# Minibinder mutations against a Rhodopirellula protein disulfide-isomerase

The target was a protein disulfide-isomerase from Rhodopirellula, possibly a single domain of it.

Target sequence: MAAMTVFIGLVSSTASAEMPIIGKVVSSLSASKVARPSATELVSADTPMWHDDFDSGWAAARRSGRPMLIFITSEDCRFCDAMKQNTFCDASIRSRLANGFVPIILRPDTNPNILARIPVTTYPTTLLAVPRGKVIAHRVGYQPPDRLHELLGLAPSSPN

Starting binder sequence: NEELEFSEELLERLMREYLLAMVAAFENPTEEAEEAADFYFDRLNAYLERNKDKITDETLERALRSMSRYIRKVGNPDAAQRFKINIFFWRIMR

The two are predicted to dock like this:
Amino acid sequence: MAAMTVFIGLVSSTASAEMPIIGKVVSSLSASKVARPSATELVSADTPMWHDDFDSGWAAARRSGRPMLIFITSEDCRFCDAMKQNTFCDASIRSRLANGFVPIILRPDTNPNILARIPVTTYPTTLLAVPRGKVIAHRVGYQPPDRLHELLGLAPSSPN
Amino acid sequence: NEELEFSEELLERLMREYLLAMVAAFENPTEEAEEAADFYFDRLNAYLERNKDKITDETLERALRSMSRYIRKVGNPDAAQRFKINIFFWRIMR
């Protein structure tokens, strides 16, 4: 088998990182100190606020009347990681979640007691629930963006 | 310590009524079926909340074991999964 792989191209990328970029690190220009407000304004409209504490997410849902999207994960879960990177990083999914839902992630390190008790054995599992505490739809396994949009479409909303 | 009103037999009956209504809506989603499922869910939830100090995970698991033949007769594993999630979801949300 040839040792020549696609990874040879990665060596070229490393060489560009050796340049000292002192101008960006050394803030001798006052303008670089105030860049934060602009970045926040550009991202805030399309950045959903994920809850990693179930109680805080449920309280937010009751206050807003918005349905909850509950993403249930496990340790060492490749499909959970793939869903985070592909589906939840998708711009249309992020915008829809930021504007219509309360997204909640349940992880073993932040919600061990819930995960030990819920009757879910396949990960990831995604639940759609209304603020009064009823799960109205669920999906088992990896959901690409189009499938998650279908799930989100099941949420009751204001009649339009 | 009066146990007026709490009965595991009544809990099982309310759970069974909700299961039937939820499965009917799951398999044949009409507005009437969805409204019935909501009604029985809310009745079950009210009973669970009124008796929350007496209800543990073991209480819920006993009720599920007691109705296991009935759950199997439904013959819809996805609906049974959602029913079980909703039973324990009430516990988690409290």

All structures and binding effects described here were predicted by computation, and none was measured in a laboratory.

## Round 1: S68E/K84L

With S68E/K84L the modelled interface improved, and both mutations entered the running best. Position 68, in binder helix 3, had no consistent target contact as serine or glutamate. In helix 4, L84 lay against target P119 as K84 had, and an uncharged side chain may suit that nonpolar ring better. Binder Q81 gained a hydrogen bond to target H138, while binder D57 lost its salt bridge to target R117. Neither mutation was tested alone.

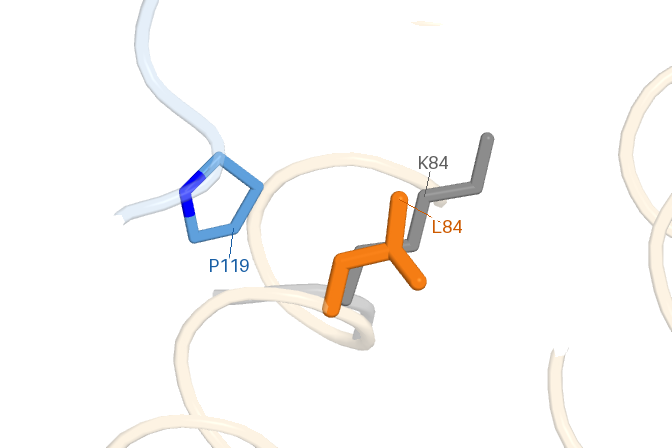
K84L beside target P119, with the old side chain in gray, the new one in orange and target residues in blue. Dashes in these pictures mark polar contacts in a single prediction; the text follows the consensus of the predictions, so the two can differ.

## Round 2: F89A

F89A was predicted to be damaging and was discarded. In binder helix 4, F89 had rested on a hydrophobic patch formed by target F54, I70, I118, L127 and V135. Alanine only grazed target G133, probably leaving the patch poorly covered. The return of the salt bridge from binder D57 to target R117 did not compensate.

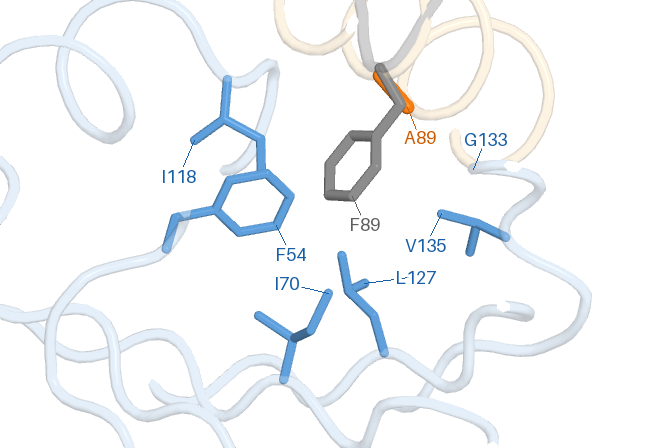
F89A among target F54, I70, I118, L127, G133 and V135.

## Round 3: L84F

L84F was inferior by the score, so leucine stayed. Both side chains lay against target P119, and the larger ring found no additional partner. Binder R82 lost contact with target V135, but the contacts offered no clear explanation for the decline.

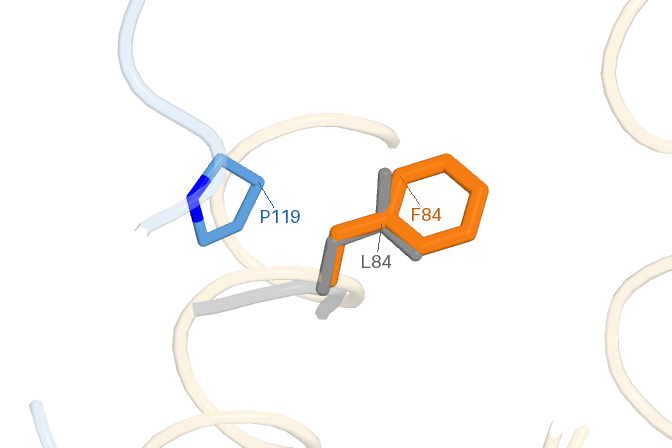
L84F next to target P119.

## Round 4: F88S/F89W

The predicted effect of F88S/F89W was negative, and neither mutation was kept. Binder F88 had covered target I114, R117, I118 and P119, whereas serine made a hydrogen bond to the R117 backbone. W89 occupied much of the same patch as F89 but exchanged target L127 for G133. Binder D42 also lost its salt bridge to target R132. The indole may have fitted less well, although its effect could not be separated from that of the serine.

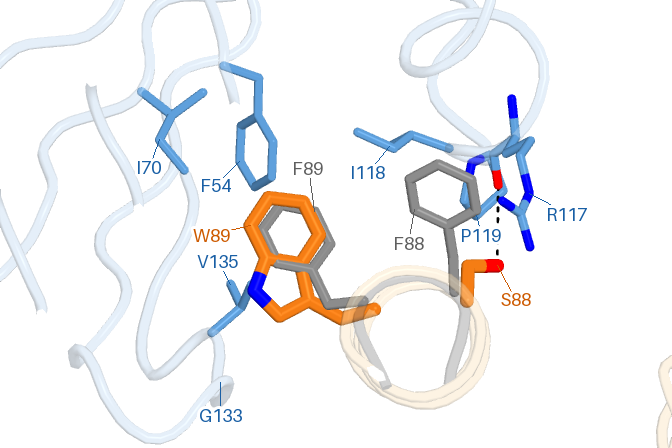
F88S/F89W with target F54, I70, R117, I118, P119, G133 and V135.

## Round 5: D42N/L84I

The modelled interface deteriorated with D42N/L84I, leaving the running best unchanged. In binder helix 2, asparagine replaced the salt bridge to target R132 with a hydrogen bond, although binder D38 now paired with that arginine. I84 still touched target P119, but binder Q81 lost its hydrogen bond to the P119 backbone. The lost charge or the β-branched isoleucine, which is less suited to a helix than leucine, could have been responsible.

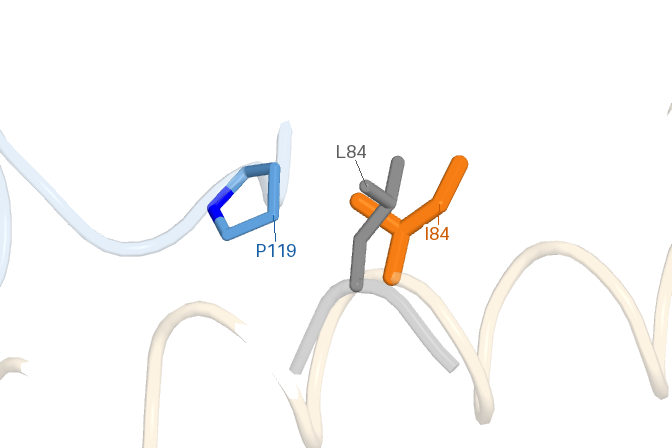
L84I beside target P119.

## Round 6: D57Y/I85Y

D57Y/I85Y was expected to give a weaker binder and was dropped. In binder helix 3, D57 had been at the edge of contact with target R117, while tyrosine lay against R117 and M4. In helix 4, Y85 kept target V120 and L127 but traded P119 and V135 for I118 and H138. The binder shifted, and its F88 left target I114, R117 and I118. Tyrosine may have been too bulky for position 85 in the original orientation.

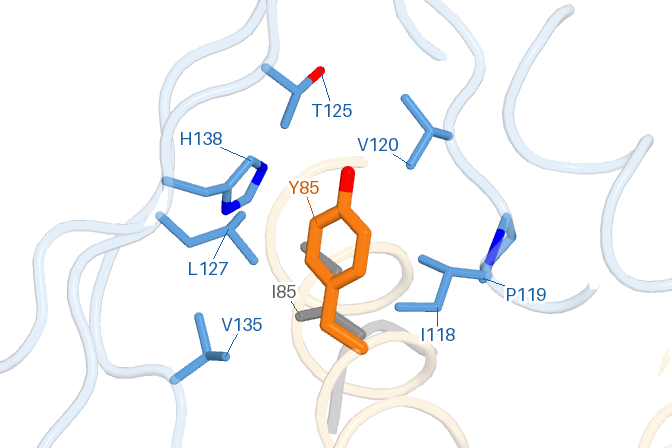
I85Y with target I118, P119, V120, L127, V135 and H138, the old binder overlaid on the new pose.

## Round 7: D57Y/Q81A

D57Y/Q81A was far inferior by the score and was rejected. Binder Y57 again leaned on target R117, and binder F88 again lost target I114, R117 and I118, suggesting that the shared tyrosine disturbed this region. In helix 4, Q81 had hydrogen-bonded to target H138 and the P119 backbone. The methyl group of alanine could do neither and scarcely reached H138, which plausibly added to the penalty.

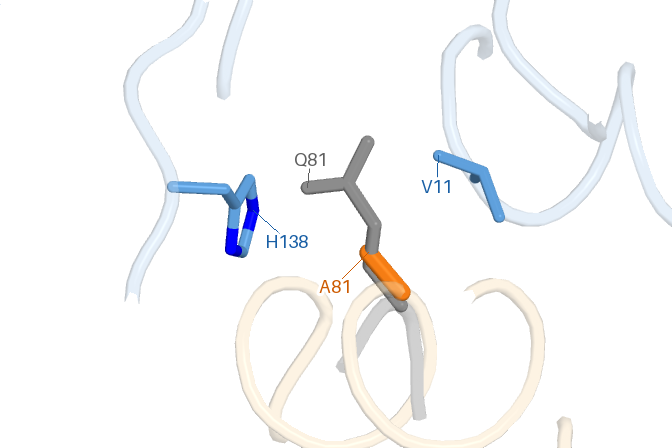
Q81A near target V11 and H138, with the old binder overlaid on the new pose.

## Round 8: Q81H/F88V

Q81H/F88V had a negative predicted effect and was not carried forward. Binder H81 preserved the hydrogen bond to the target P119 backbone but not the one to H138. Binder V88 touched target F7 and P119, giving up the contacts of phenylalanine with I114, R117 and I118. The binder moved, and its L84 and F89 left target P119 and L127, respectively. This wider rearrangement may have mattered more than either local change.

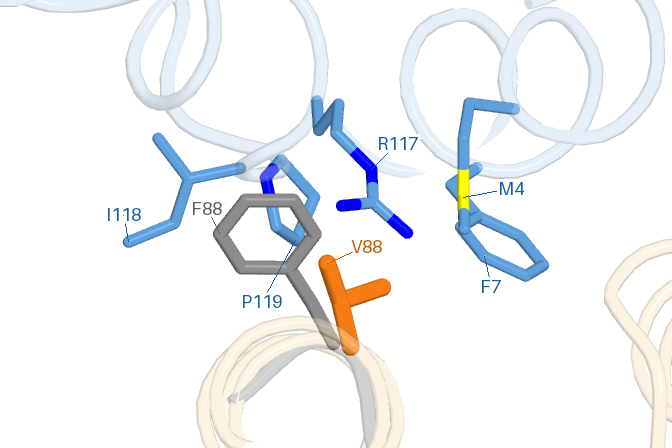
F88V with target M4, F7, R117, I118 and P119, the old binder overlaid on the new pose.

## Round 9: F41W/R65K

F41W/R65K was predicted to be advantageous and became the running best. In binder helix 2, W41 lay against target K134 as F41 had, and the larger indole may have covered the lysine side chain more fully. In helix 3, K65 reached target V6, whereas R65 had had no regular partner. Binder E68 also met target L10, while binder D42 lost its salt bridge to target R132. The gain could not be assigned to either mutation.

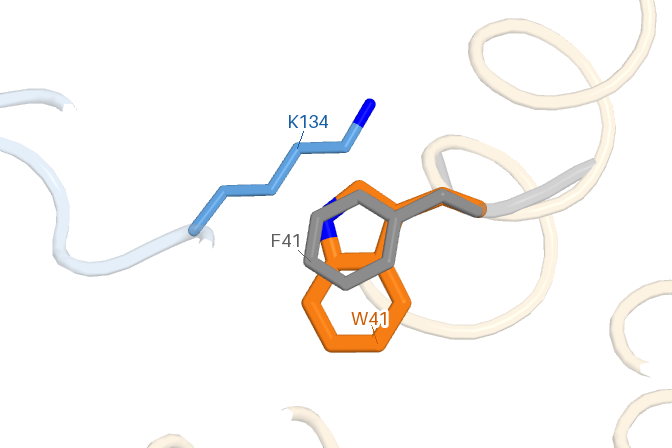
F41W against target K134, with the old binder overlaid on the new pose.

## Round 10: L60W/F89A

L60W/F89A was predicted to be severely damaging and was discarded. Binder L60, in helix 3, had only brushed target A3, while binder F89 had covered target F54, I118, L127 and V135. The mutant could not be placed reliably on the target, so its contacts could not be interpreted. F89A alone had already been unfavorable, and the bulky tryptophan may have compounded the loss.

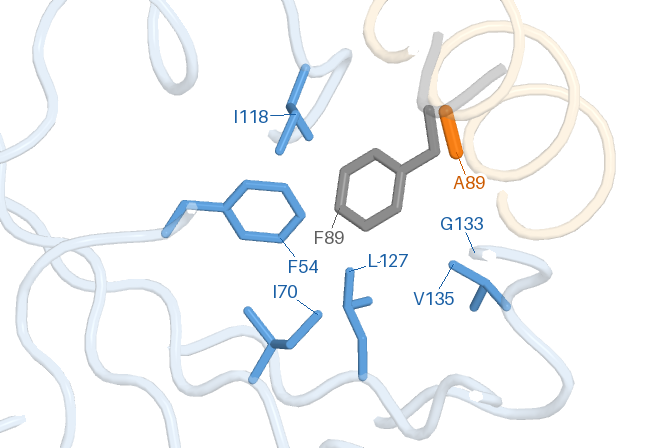
F89A with target F54, I70, I118, L127, G133 and V135.

## Round 11: A37D/F88G

The modelled interface improved with A37D/F88G, and both mutations were adopted. In binder helix 2, A37 had made no lasting contact, but aspartate formed a salt bridge with target K134. Binder G88 gave up the packing of phenylalanine on target M4, I114, R117, I118 and P119, remaining only marginally in touch with R117 and I118.

The binder settled into a different pose, with new salt bridges from its D38 and D42 to target R132 and from its D57 to target R117. Better charge pairing may have outweighed the lost packing, and removing the ring may have allowed the movement. Glycine usually destabilizes helices, however, and its own contribution was not isolated.

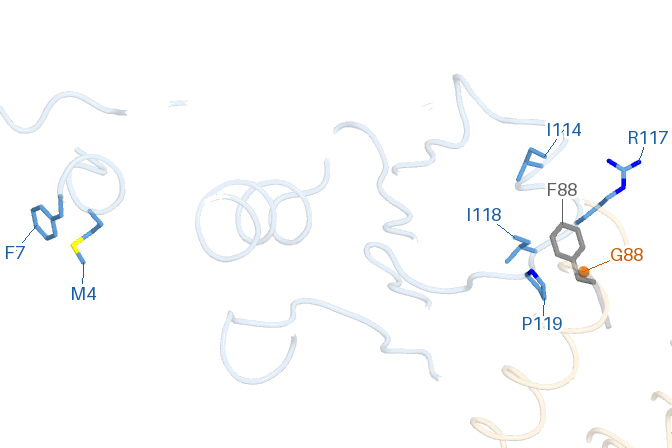
F88G with target M4, F7, I114, R117, I118 and P119.

## Round 12: N86V/R91Y

N86V/R91Y was expected to produce a much weaker binder, and the running best stood. In binder helix 4, valine still touched target V135 but could not reproduce the hydrogen bond from N86 to its backbone. Binder Y91 stayed against target R117 and removed a close pairing of positive charges, yet any such relief was insufficient. The pose changed, and binder F89 lost target M68 and A129. The asparagine may have helped hold helix 4 in register.

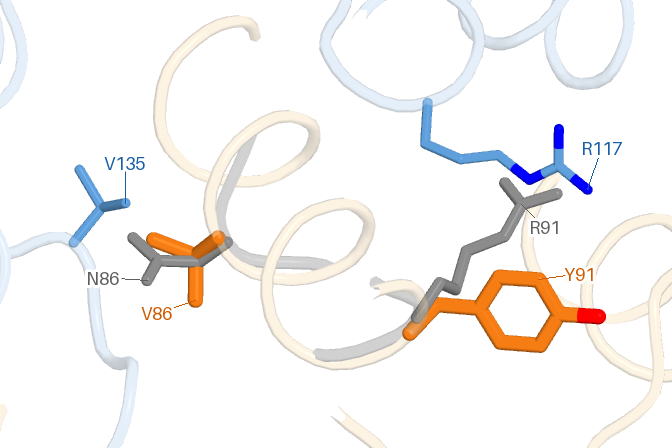
N86V/R91Y beside target V135 and R117, with the old binder overlaid on the new pose.

## Round 13: F89L/R91W

The predicted effect of F89L/R91W was negative, so both were set aside. Binder F89 had been touching target F54, M68, I70, A129, G133 and V135, whereas leucine reached only F54 and I118. Binder W91 lay on target R117 without the charge repulsion of arginine. Incomplete filling of the hydrophobic patch was a likely cause, consistent with F89A, although the tryptophan may have contributed.

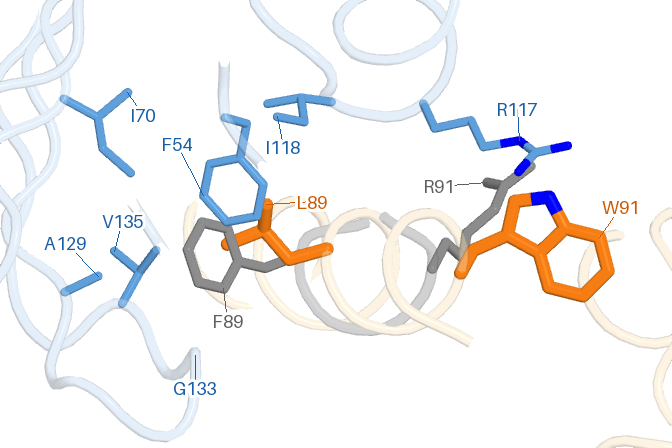
F89L/R91W with target F54, I70, R117, I118, A129, G133 and V135.

## Round 14: Y18R/D57W

With Y18R/D57W the modelled interface deteriorated sharply, and neither mutation was retained. In binder helix 1, Y18 had just reached target K134, and arginine put a positive charge beside that lysine. Binder W57 rested on target R117 in place of the aspartate's salt bridge. Both changes probably worsened the charge match with the target, and binder F89 also lost target M68 and G133.

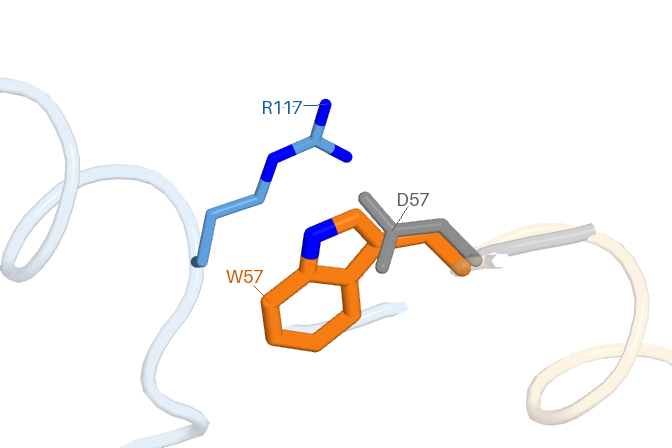
D57W beside target R117, with the old binder overlaid on the new pose.

## Round 15: R82L

R82L was superior by the score and joined the running best. In binder helix 4, R82 had lain along target V135, I136, A137 and H138, hydrogen-bonding to H138 and the I136 backbone. Leucine gave up the hydrogen bonds and the I136 contact but kept the remaining packing. Because this mutation stood alone, the gain belonged to it. A nonpolar side chain probably suited this largely hydrophobic stretch, where burying an arginine may have cost more than its hydrogen bonds returned.

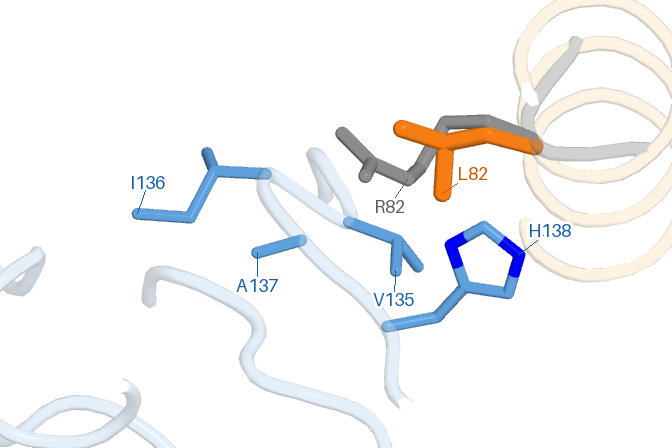
R82L along target V135, I136, A137 and H138, with the old binder overlaid on the new pose.

## Round 16: D37A/W41F

D37A/W41F, which restored the starting residues at both positions, was predicted to be damaging and was not adopted. Binder A37 lost the salt bridge to target K134. Binder F41 touched only K134, whereas tryptophan had by then extended across target R132, G133 and K134. The result supported the value of D37 and W41 together on this loop, without ranking one above the other.

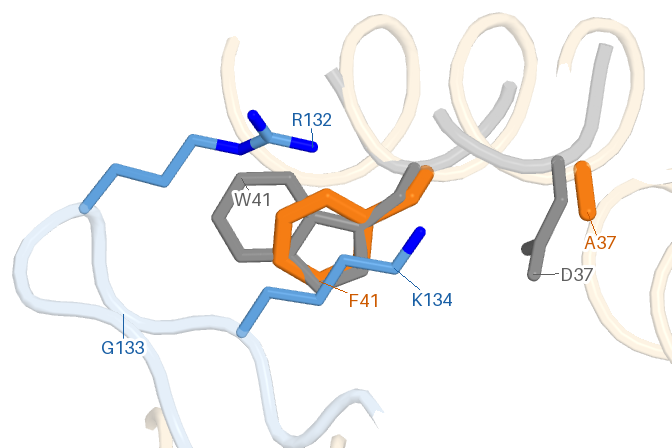
D37A/W41F at target R132, G133 and K134.

## Round 17: D42K/N86Y

D42K/N86Y was expected to bind far more weakly and was rejected. The charge reversal at binder position 42 abolished the salt bridge to target R132, leaving lysine with little contact. Binder Y86 lost the hydrogen bond to the target V135 backbone and only skimmed G133 and V135. As in round 12, a large decline accompanied the replacement of N86, but a second mutation again shared the possible blame.

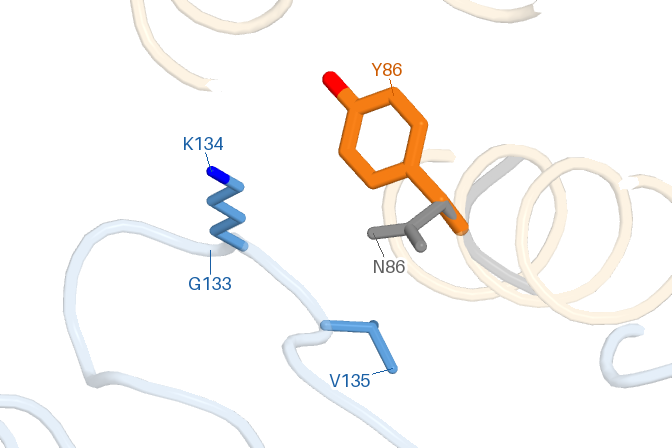
N86Y near target G133, K134 and V135.

## Round 18: Q81H/I92A

Q81H/I92A was predicted to be tolerated, with essentially no change, so the running best was retained. Binder H81 kept the packing and hydrogen bond to target H138 and added a hydrogen bond to the P119 backbone. Further along helix 4, A92 still touched target I114 and R117 but lost the contacts of isoleucine with F54 and I118. A polar gain may have offset a packing loss, or both effects may have been small.

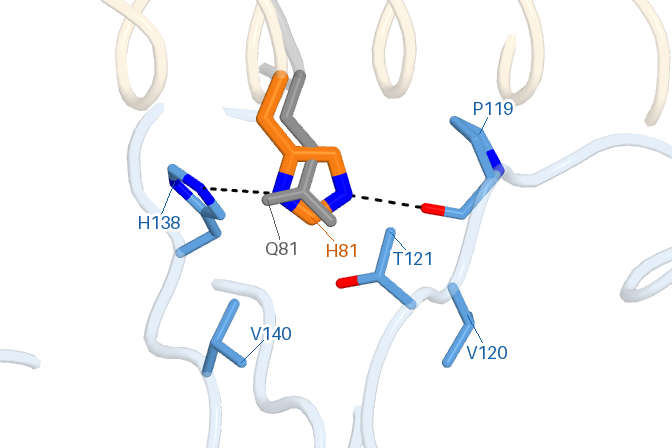
Q81H with target P119, V120, T121, H138 and V140.

## Final design and target preferences

The best design overall came from round 15 and carried A37D/F41W/R65K/S68E/R82L/K84L/F88G. It was far superior to the starting binder by the score, and its interface was predicted with confidence.

Final binder sequence: NEELEFSEELLERLMREYLLAMVAAFENPTEEAEEADDFYWDRLNAYLERNKDKITDETLERALKSMERYIRKVGNPDAAQLFLINIGFWRIMR

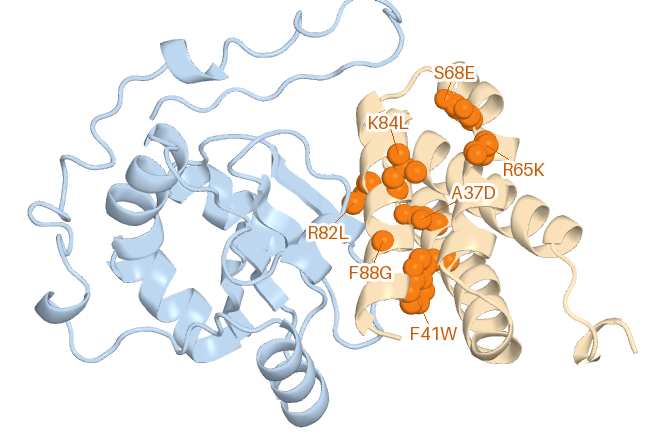
The final complex, with the target in pale blue, the binder in pale orange and the side chains that differ from the start as orange spheres.

The predictions favored a hydrophobic face on binder helix 4, centered on phenylalanine at position 89 over target F54, M68, I70, A129 and V135. Alanine there was unfavorable alone, while leucine and tryptophan fared poorly in paired mutations. Binder I85, I92 and M93 extended this face, although the evidence for needing I92 was weak and M93 was never varied. Leucine was preferred to arginine at position 82 and to phenylalanine at 84, and position 88 did not require a large side chain.

Around that face, the predictions favored asparagine at binder position 86 for the target V135 backbone, and a hydrogen-bonding side chain at 81 for target H138. The basic target loop containing R132 and K134 was best matched by binder aspartates at 37, 38 and 42 with tryptophan at 41, while binder D57 paired with target R117. Designs fared worse when they added positive charge near that loop, placed an aromatic residue at 57, 85 or 91, or replaced N86. These last preferences came from paired mutations and were therefore less certain than the single-mutation results at 82, 84 and 89.